Substitutions in a nanobody directed at ferrous iron transport protein A

The target is ferrous iron transport protein A from Proteocatella, or possibly one domain of it, and the binder is a nanobody of 126 residues. All structures and binding effects described here are computed, and none is measured in a laboratory.

Target sequence: MPLSMAATNNEVTVMDFRGNSSVTRRLNELGLVKGTRIKVIQGSRNGSMLIKVLNSKLVINLSTAHGVIVA

Starting design: EVQLQASGGGLVQAGGSLRLSCAASGRTFLIVLTAWFRQAPGKEREFVTAIVSSDGSTSYTDSVKGRFTISRDNAKNTVYLEMNSLKPEDTAVYYCATTQIFGEGGTGRGGQYDYWGQGTQVTVSS

This is the structural model for those sequences.
Amino acid sequence: MPLSMAATNNEVTVMDFRGNSSVTRRLNELGLVKGTRIKVIQGSRNGSMLIKVLNSKLVINLSTAHGVIVA
Amino acid sequence: EVQLQASGGGLVQAGGSLRLSCAASGRTFLIVLTAWFRQAPGKEREFVTAIVSSDGSTSYTDSVKGRFTISRDNAKNTVYLEMNSLKPEDTAVYYCATTQIFGEGGTGRGGQYDYWGQGTQVTVSS
Repeated sequence: MPLSMAATNNEVTVMDFRGNSSVTRRLNELGLVKGTRIKVIQGSRNGSMLIKVLNSKLVINLSTAHGVIVA
Repeated sequence: EVQLQASGGGLVQAGGSLRLSCAASGRTFLIVLTAWFRQAPGKEREFVTAIVSSDGSTSYTDSVKGRFTISRDNAKNTVYLEMNSLKPEDTAVYYCATTQIFGEGGTGRGGQYDYWGQGTQVTVSS
């Protein structure tokens, strides 16, 4: 499912990327790679969501998060 | 795509004020963070200030705290930089930039920004 649809407090794993290569590279540089576990700190709110990756918190636009496929 | 237009620069005497504007167009719903950077002749581009779209929280580089204020007008998709008590060392080309994703410690890094406006010149005479 898209990361944008993950609920608050869920943990999900990155499975694939559906965005263009430049966006995917940006996501990879910030720690989102296939197999990375994500904790959704705050689900969709005001066009963005807050996630925890490794020990970092990231703010991500919902349209961008939609291109991250998680399980 | 997001397009950014920075404007409002000019020549001003030390102690004066200016307001810069960064107007966004295109897919503006992608923007989660907007920042101002500046570059003086012969110097590296440096971070000035940023504002988070979702909650309006701000950060400032130390040299502008108390003198500069960043704000956002959601209806106009425009971010403003109010510059007061201007000093000759504030002379630079000012750039606005935005991103669709950021880490909470990375707002000051230019490489974190996806879209950049053309610069607007600010010149502060003594």

Residues are numbered sequentially along each chain, not by an antibody scheme. In the starting design, the binder's CDR3 loop runs alongside a target strand, where its Q100, F102 and E104 form backbone hydrogen bonds with target N61, V59 and K57, respectively. Between these, binder I101 rests against target R26, L30 and I60. Target R26, on a helix, also forms a salt bridge with binder D114 and hydrogen bonds with binder T99, I101 and Q112. From CDR1, F29 and V32 meet the target around N61 and S63.

Each mutant is made from the best design so far, called the incumbent, and compared with it. All substitutions are in the binder.

1. The first mutant is Q100→M + D114→E, both in CDR3. Q100 pairs with the backbone of target N61 and hydrogen-bonds to target T64, while D114 forms the salt bridge with target R26. Introducing the pair leaves predicted affinity about unchanged, and the starting design remains the incumbent. The mutant cannot be placed on the target with confidence, so its contacts offer no explanation.

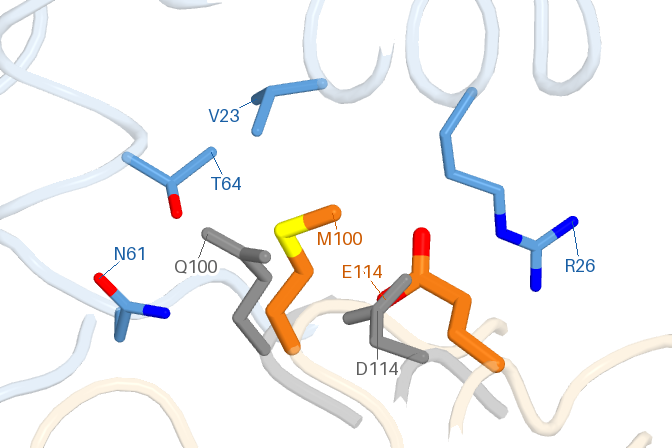
Q100→M + D114→E near target V23, R26, N61 and T64, with old side chains in gray, new ones in orange and target residues in blue. Each close-up shows one of several predicted models, with close polar atoms joined by dashes; the text goes by what most predictions agree on, which may be fewer bonds.

2. Next comes F102→Y + G111→N, also in CDR3. F102 lies against target V59 and pairs with its backbone, whereas G111 only grazes target R26. According to the prediction, this variant binds better, and it becomes the incumbent. Y102 keeps both interactions with V59, and N111 remains at the fringe of R26. The contacts do not explain the gain, and neither substitution can be credited alone.

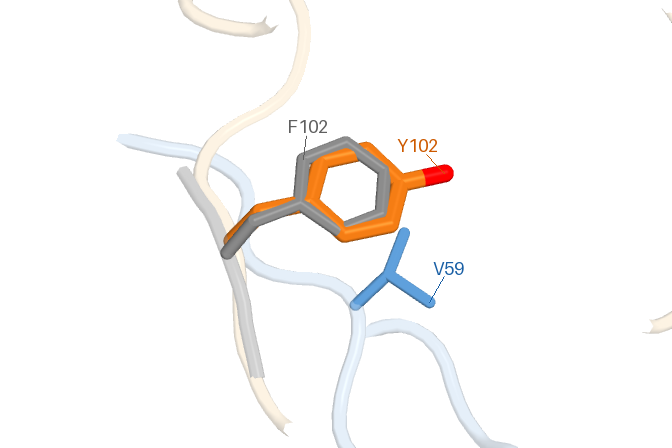
F102→Y beside target V59.

3. Y102→Q replaces the ring that covers target V59 with a flexible amide. Against the target, this form is predicted to perform far worse than the incumbent. No reliable binding arrangement emerges. Glutamine can make the same backbone hydrogen bonds as tyrosine, so the loss probably reflects the side chain, which offers valine much less nonpolar surface.

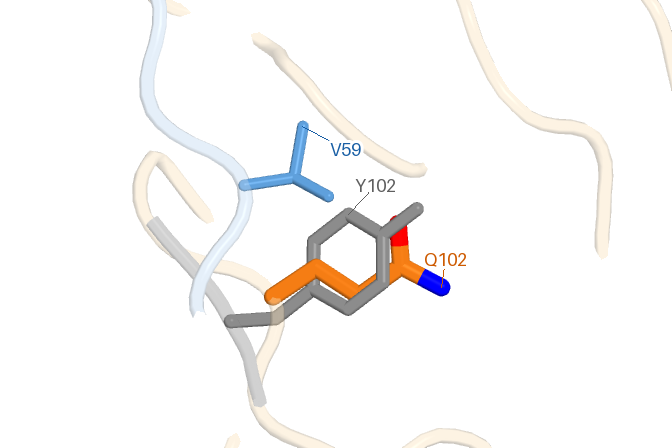
Y102→Q beside target V59.

4. F29→R + Y102→L changes an aromatic residue in each of two loops. F29 leans on target S63 and makes a backbone hydrogen bond to target N61, while Y102 covers target V59. Should the binder carry both substitutions, its affinity is expected to fall sharply. The mutant's position on the target is uncertain. The added charge or the loss of either ring could be responsible.

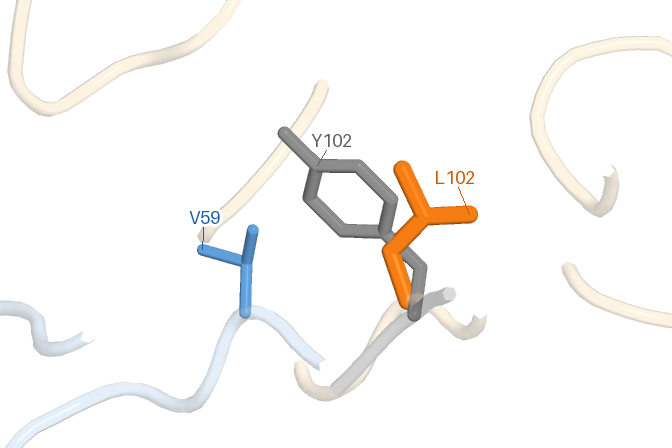
Y102→L beside target V59.

5. R27→L alters a CDR1 residue that just brushes target N20. Introducing it decreases predicted affinity, and the model no longer settles on a dependable pose. So faint a contact does not readily explain the loss. Arginine may suit this peripheral position better than a hydrophobic side chain does, or may help to shape the loop.

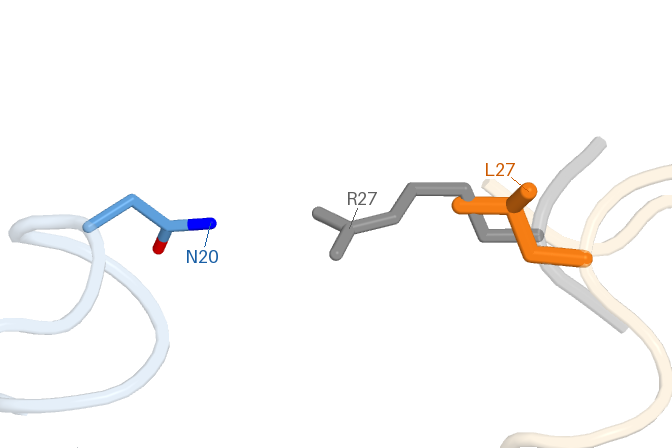
R27→L near target N20.

6. Y102→I + N111→S changes the residue lying on target V59 and the one skirting target R26. The prediction has this variant binding worse than the incumbent. I102 retains the backbone pairing and the contact with V59, but S111 has no consistent partner. The hydrogen bond to target N61 passes from binder F29 to binder L30, binder I101 gains contact with target L27, and binder Q100 no longer rests on target T64. Isoleucine may cover V59 less well than a ring, though the serine could share the blame.

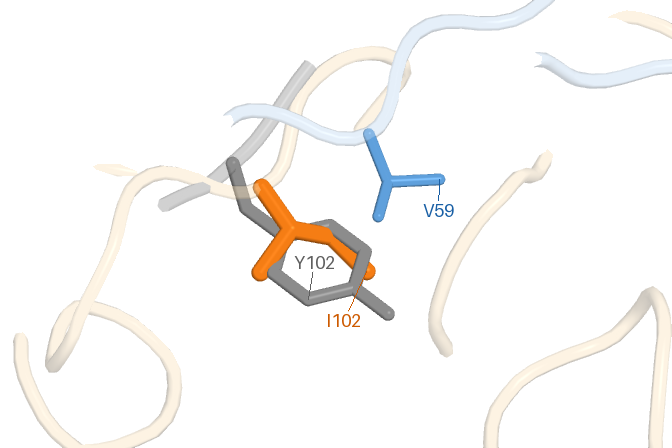
Y102→I beside target V59.

7. T99→S + I101→L makes two conservative changes in CDR3. In the incumbent, T99 has only marginal contact with target R26, and I101 nestles among target R26, L30 and I60. This form performs worse in the prediction. S99 stays marginal, while L101 keeps those neighbors, adds target L27 and makes a backbone hydrogen bond to R26. The added contacts evidently do not ensure a better fit. Threonine and isoleucine both branch at the β-carbon, which favors an extended backbone, so one possible cost is a less well organized loop.

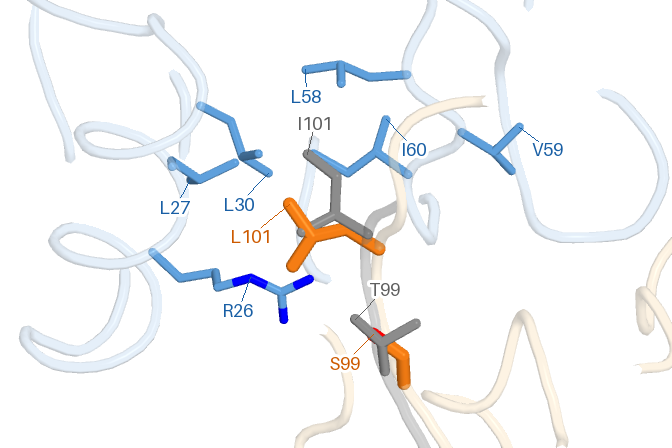
I101→L + T99→S near target R26, L27, L30, L58, V59 and I60.

8. D114→P replaces the aspartate that forms the salt bridge with target R26. With this substitution, the binder's affinity is expected to fall. P114 scarcely reaches R26, and binder Q100 loses its hydrogen bond to target T64. Proline probably offers the arginine too little contact of any kind, and its constrained backbone may disturb the rest of CDR3.

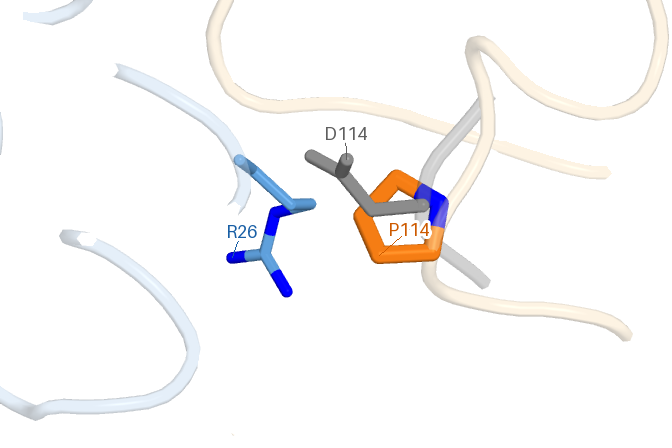
D114→P near target R26.

9. F29→Y adds a hydroxyl to the CDR1 ring that leans on target S63. Introducing it leaves computed affinity essentially unchanged, and the incumbent keeps F29. Y29 preserves both the contact with S63 and the backbone hydrogen bond to target N61. The hydroxyl appears to be tolerated without finding a partner.

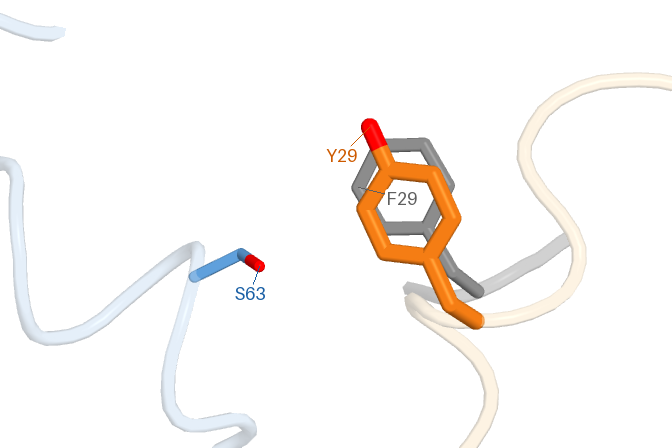
F29→Y beside target S63.

10. Y102→R puts a long, positively charged side chain in place of the ring over target V59. According to the prediction, this variant binds far worse than the incumbent, and its placement is unreliable. As with glutamine, a flexible chain with a polar tip seems a poor cover for valine. Repulsion from nearby target K57 might add to the cost.

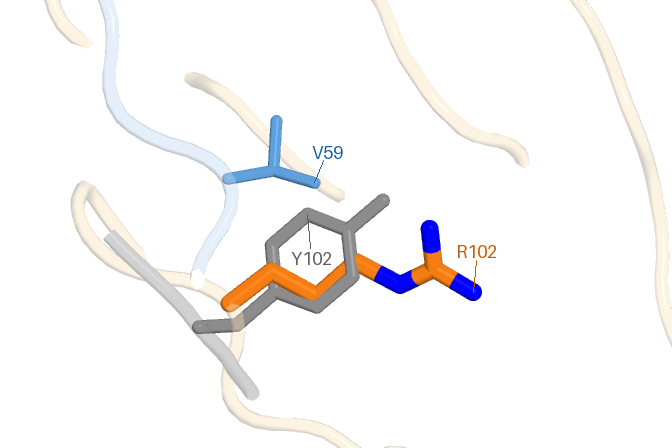
Y102→R beside target V59.

11. N111→Y enlarges a CDR3 residue that lies at the very edge of target R26. Against the target, the modelled performance is far worse than the incumbent's, and no trustworthy pose is found. The old contact is too slight to account for this. Glycine and asparagine both accommodate unusual backbone angles, so a bulky tyrosine may interfere with the shape of the loop.

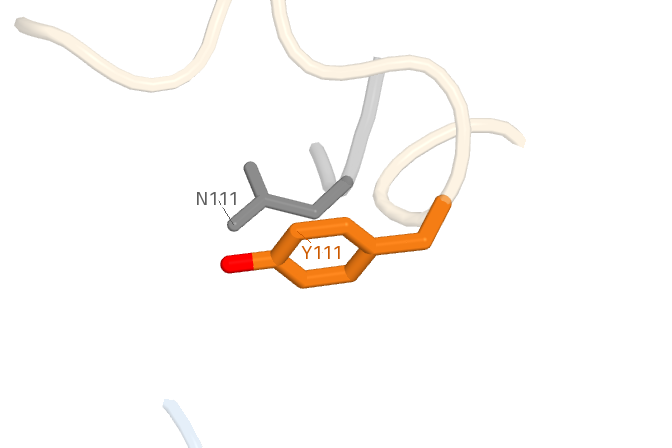
N111→Y, with no target residue close enough to be drawn.

12. F29→Y + I101→S changes the ring on target S63 and the side chain set among target R26, L30 and I60. Should the binder carry this pair, its predicted affinity drops steeply. The complex cannot be modelled with confidence. Because F29→Y alone is about neutral in the same incumbent, I101→S is the likely cause. A small polar serine would leave the hydrophobic patch largely uncovered.

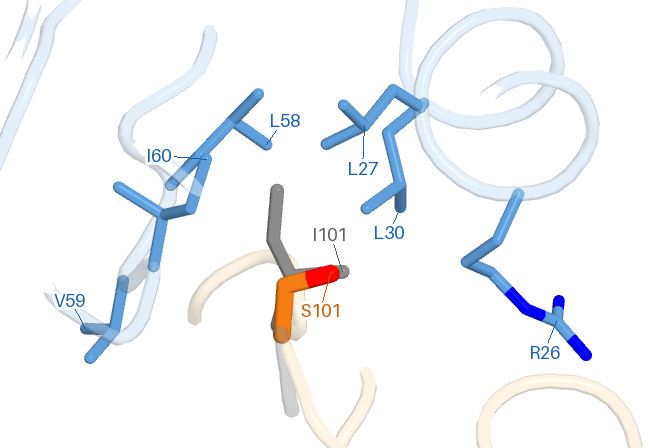
I101→S near target R26, L27, L30, L58, V59 and I60.

13. L30→S shortens a binder CDR1 residue that lightly touches target N61, S63 and T64. Introducing it lowers predicted affinity. S30 still grazes N61 and T64 but no longer S63, and binder Q100 stops resting against T64. The leucine may therefore help to seat neighboring residues, despite its slight direct contact.

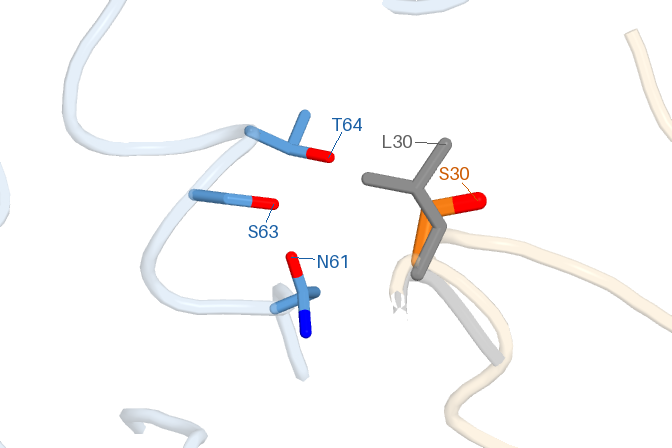
Binder L30→S near target N61, S63 and T64.

14. G103→D adds a side chain in CDR3, where glycine only skims target K57 and L58. The prediction has this variant binding far better, and it becomes the incumbent. D103 hydrogen-bonds to target S56 and lies against L58, while binder E104 gains contact with target V59. Aspartate probably makes use of a polar partner that glycine leaves unengaged, and it may also steady this stretch of the loop.

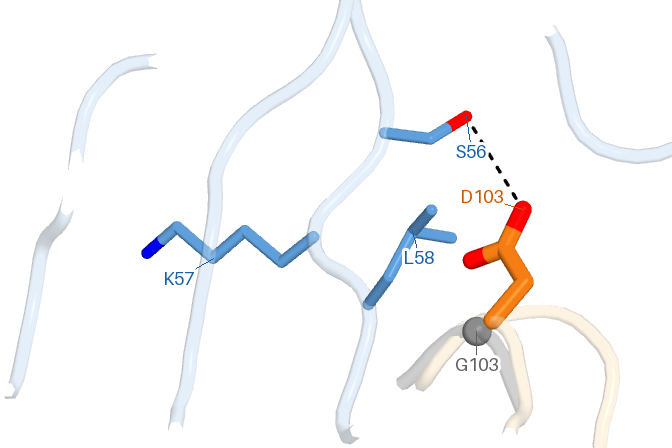
G103→D near target S56, K57 and L58.

15. D114→M exchanges the acidic salt-bridge partner of target R26 for an uncharged side chain. This form is predicted to perform better than the incumbent and replaces it. M114 lies against R26, and binder N111 gains a backbone hydrogen bond to that arginine as binder I101 loses one. Arginine has a hydrocarbon stem and a flat face, which flexible methionine can plausibly cover where proline cannot. Such contact may be worth more than a salt bridge that competes with water.

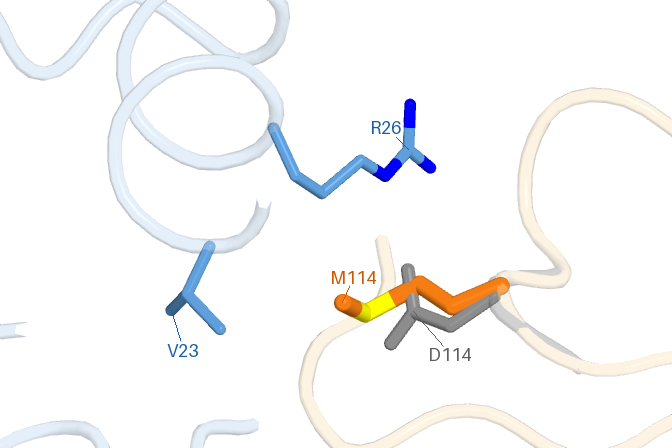
D114→M near target V23 and R26.

16. F29→L + Y102→W removes the ring on target S63 and enlarges the one on target V59. With both substitutions, affinity is expected to fall far below the incumbent's. L29 keeps its backbone hydrogen bond to target N61 but loses S63, and W102 keeps both interactions with V59. Binder V32 gains contact with target I60, and binder I101 with target R26 and L27. However, binder Q100 loses its hydrogen bonds to target N61 and T64, and binder D103 its bond to target S56. The loop appears to shift at the expense of its polar anchors, although either substitution could be the cause.

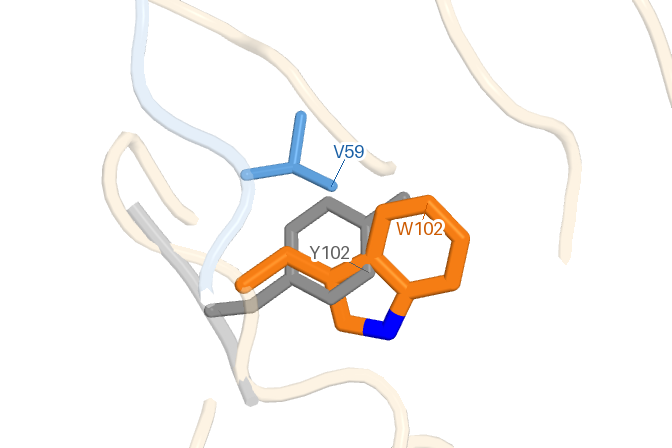
Y102→W beside target V59.

17. V32→I + I101→M alters a CDR1 residue resting on target N61 and the CDR3 residue now touching target L30 and I60. Introducing the pair leaves predicted affinity about the same, so the incumbent stands. I32 extends its contacts to target V59 and I60, and M101 to target R26 and L27. Meanwhile, binder E104 trades contact with target L50 and V59 for contact with K57. The gains and losses may roughly cancel.

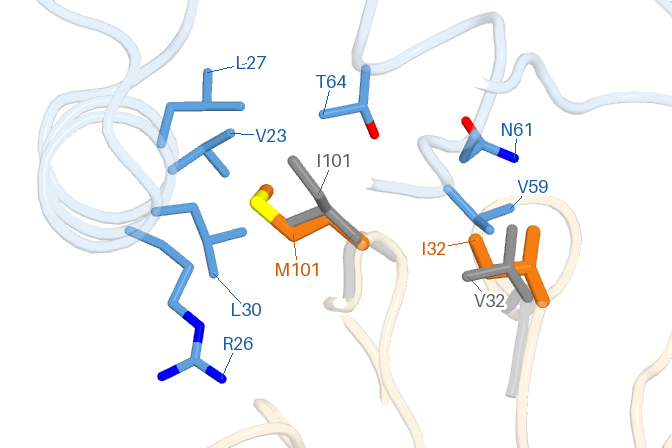
I101→M + V32→I near target V23, R26, L27, L30, V59, N61 and T64.

The best design overall is mutant 15, which carries F102→Y + G111→N + G103→D + D114→M. It is predicted to bind far better than the starting design, and its interface is modelled with confidence.

Final design: EVQLQASGGGLVQAGGSLRLSCAASGRTFLIVLTAWFRQAPGKEREFVTAIVSSDGSTSYTDSVKGRFTISRDNAKNTVYLEMNSLKPEDTAVYYCATTQIYDEGGTGRGNQYMYWGQGTQVTVSS

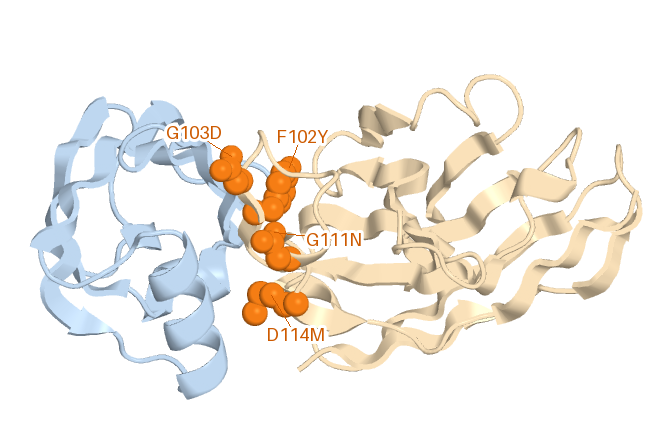
The whole final complex, with the target in pale blue, the binder in pale orange and the side chains that differ from the start as orange spheres.

For this target, the predictions favor a CDR3 that pairs through binder residues 100, 102 and 104 with the backbone of target N61, V59 and K57. Along that stretch, they favor a hydrophobic side chain such as isoleucine at 101 against target L30 and I60, tyrosine or phenylalanine at 102 over target V59, and aspartate at 103 to engage target S56 and L58. At target R26, they prefer methionine at binder 114 to a salt bridge, with the backbones of binder N111 and Q112 supplying hydrogen bonds. In CDR1, they accept phenylalanine or tyrosine at 29 and favor keeping the binder's R27 and L30. They disfavor glutamine or arginine at 102, tyrosine at 111, proline at 114 and, very probably, serine at 101. Extra nonpolar contact is a poor bargain in these predictions when it costs the hydrogen bonds that hold CDR3 along the target strand.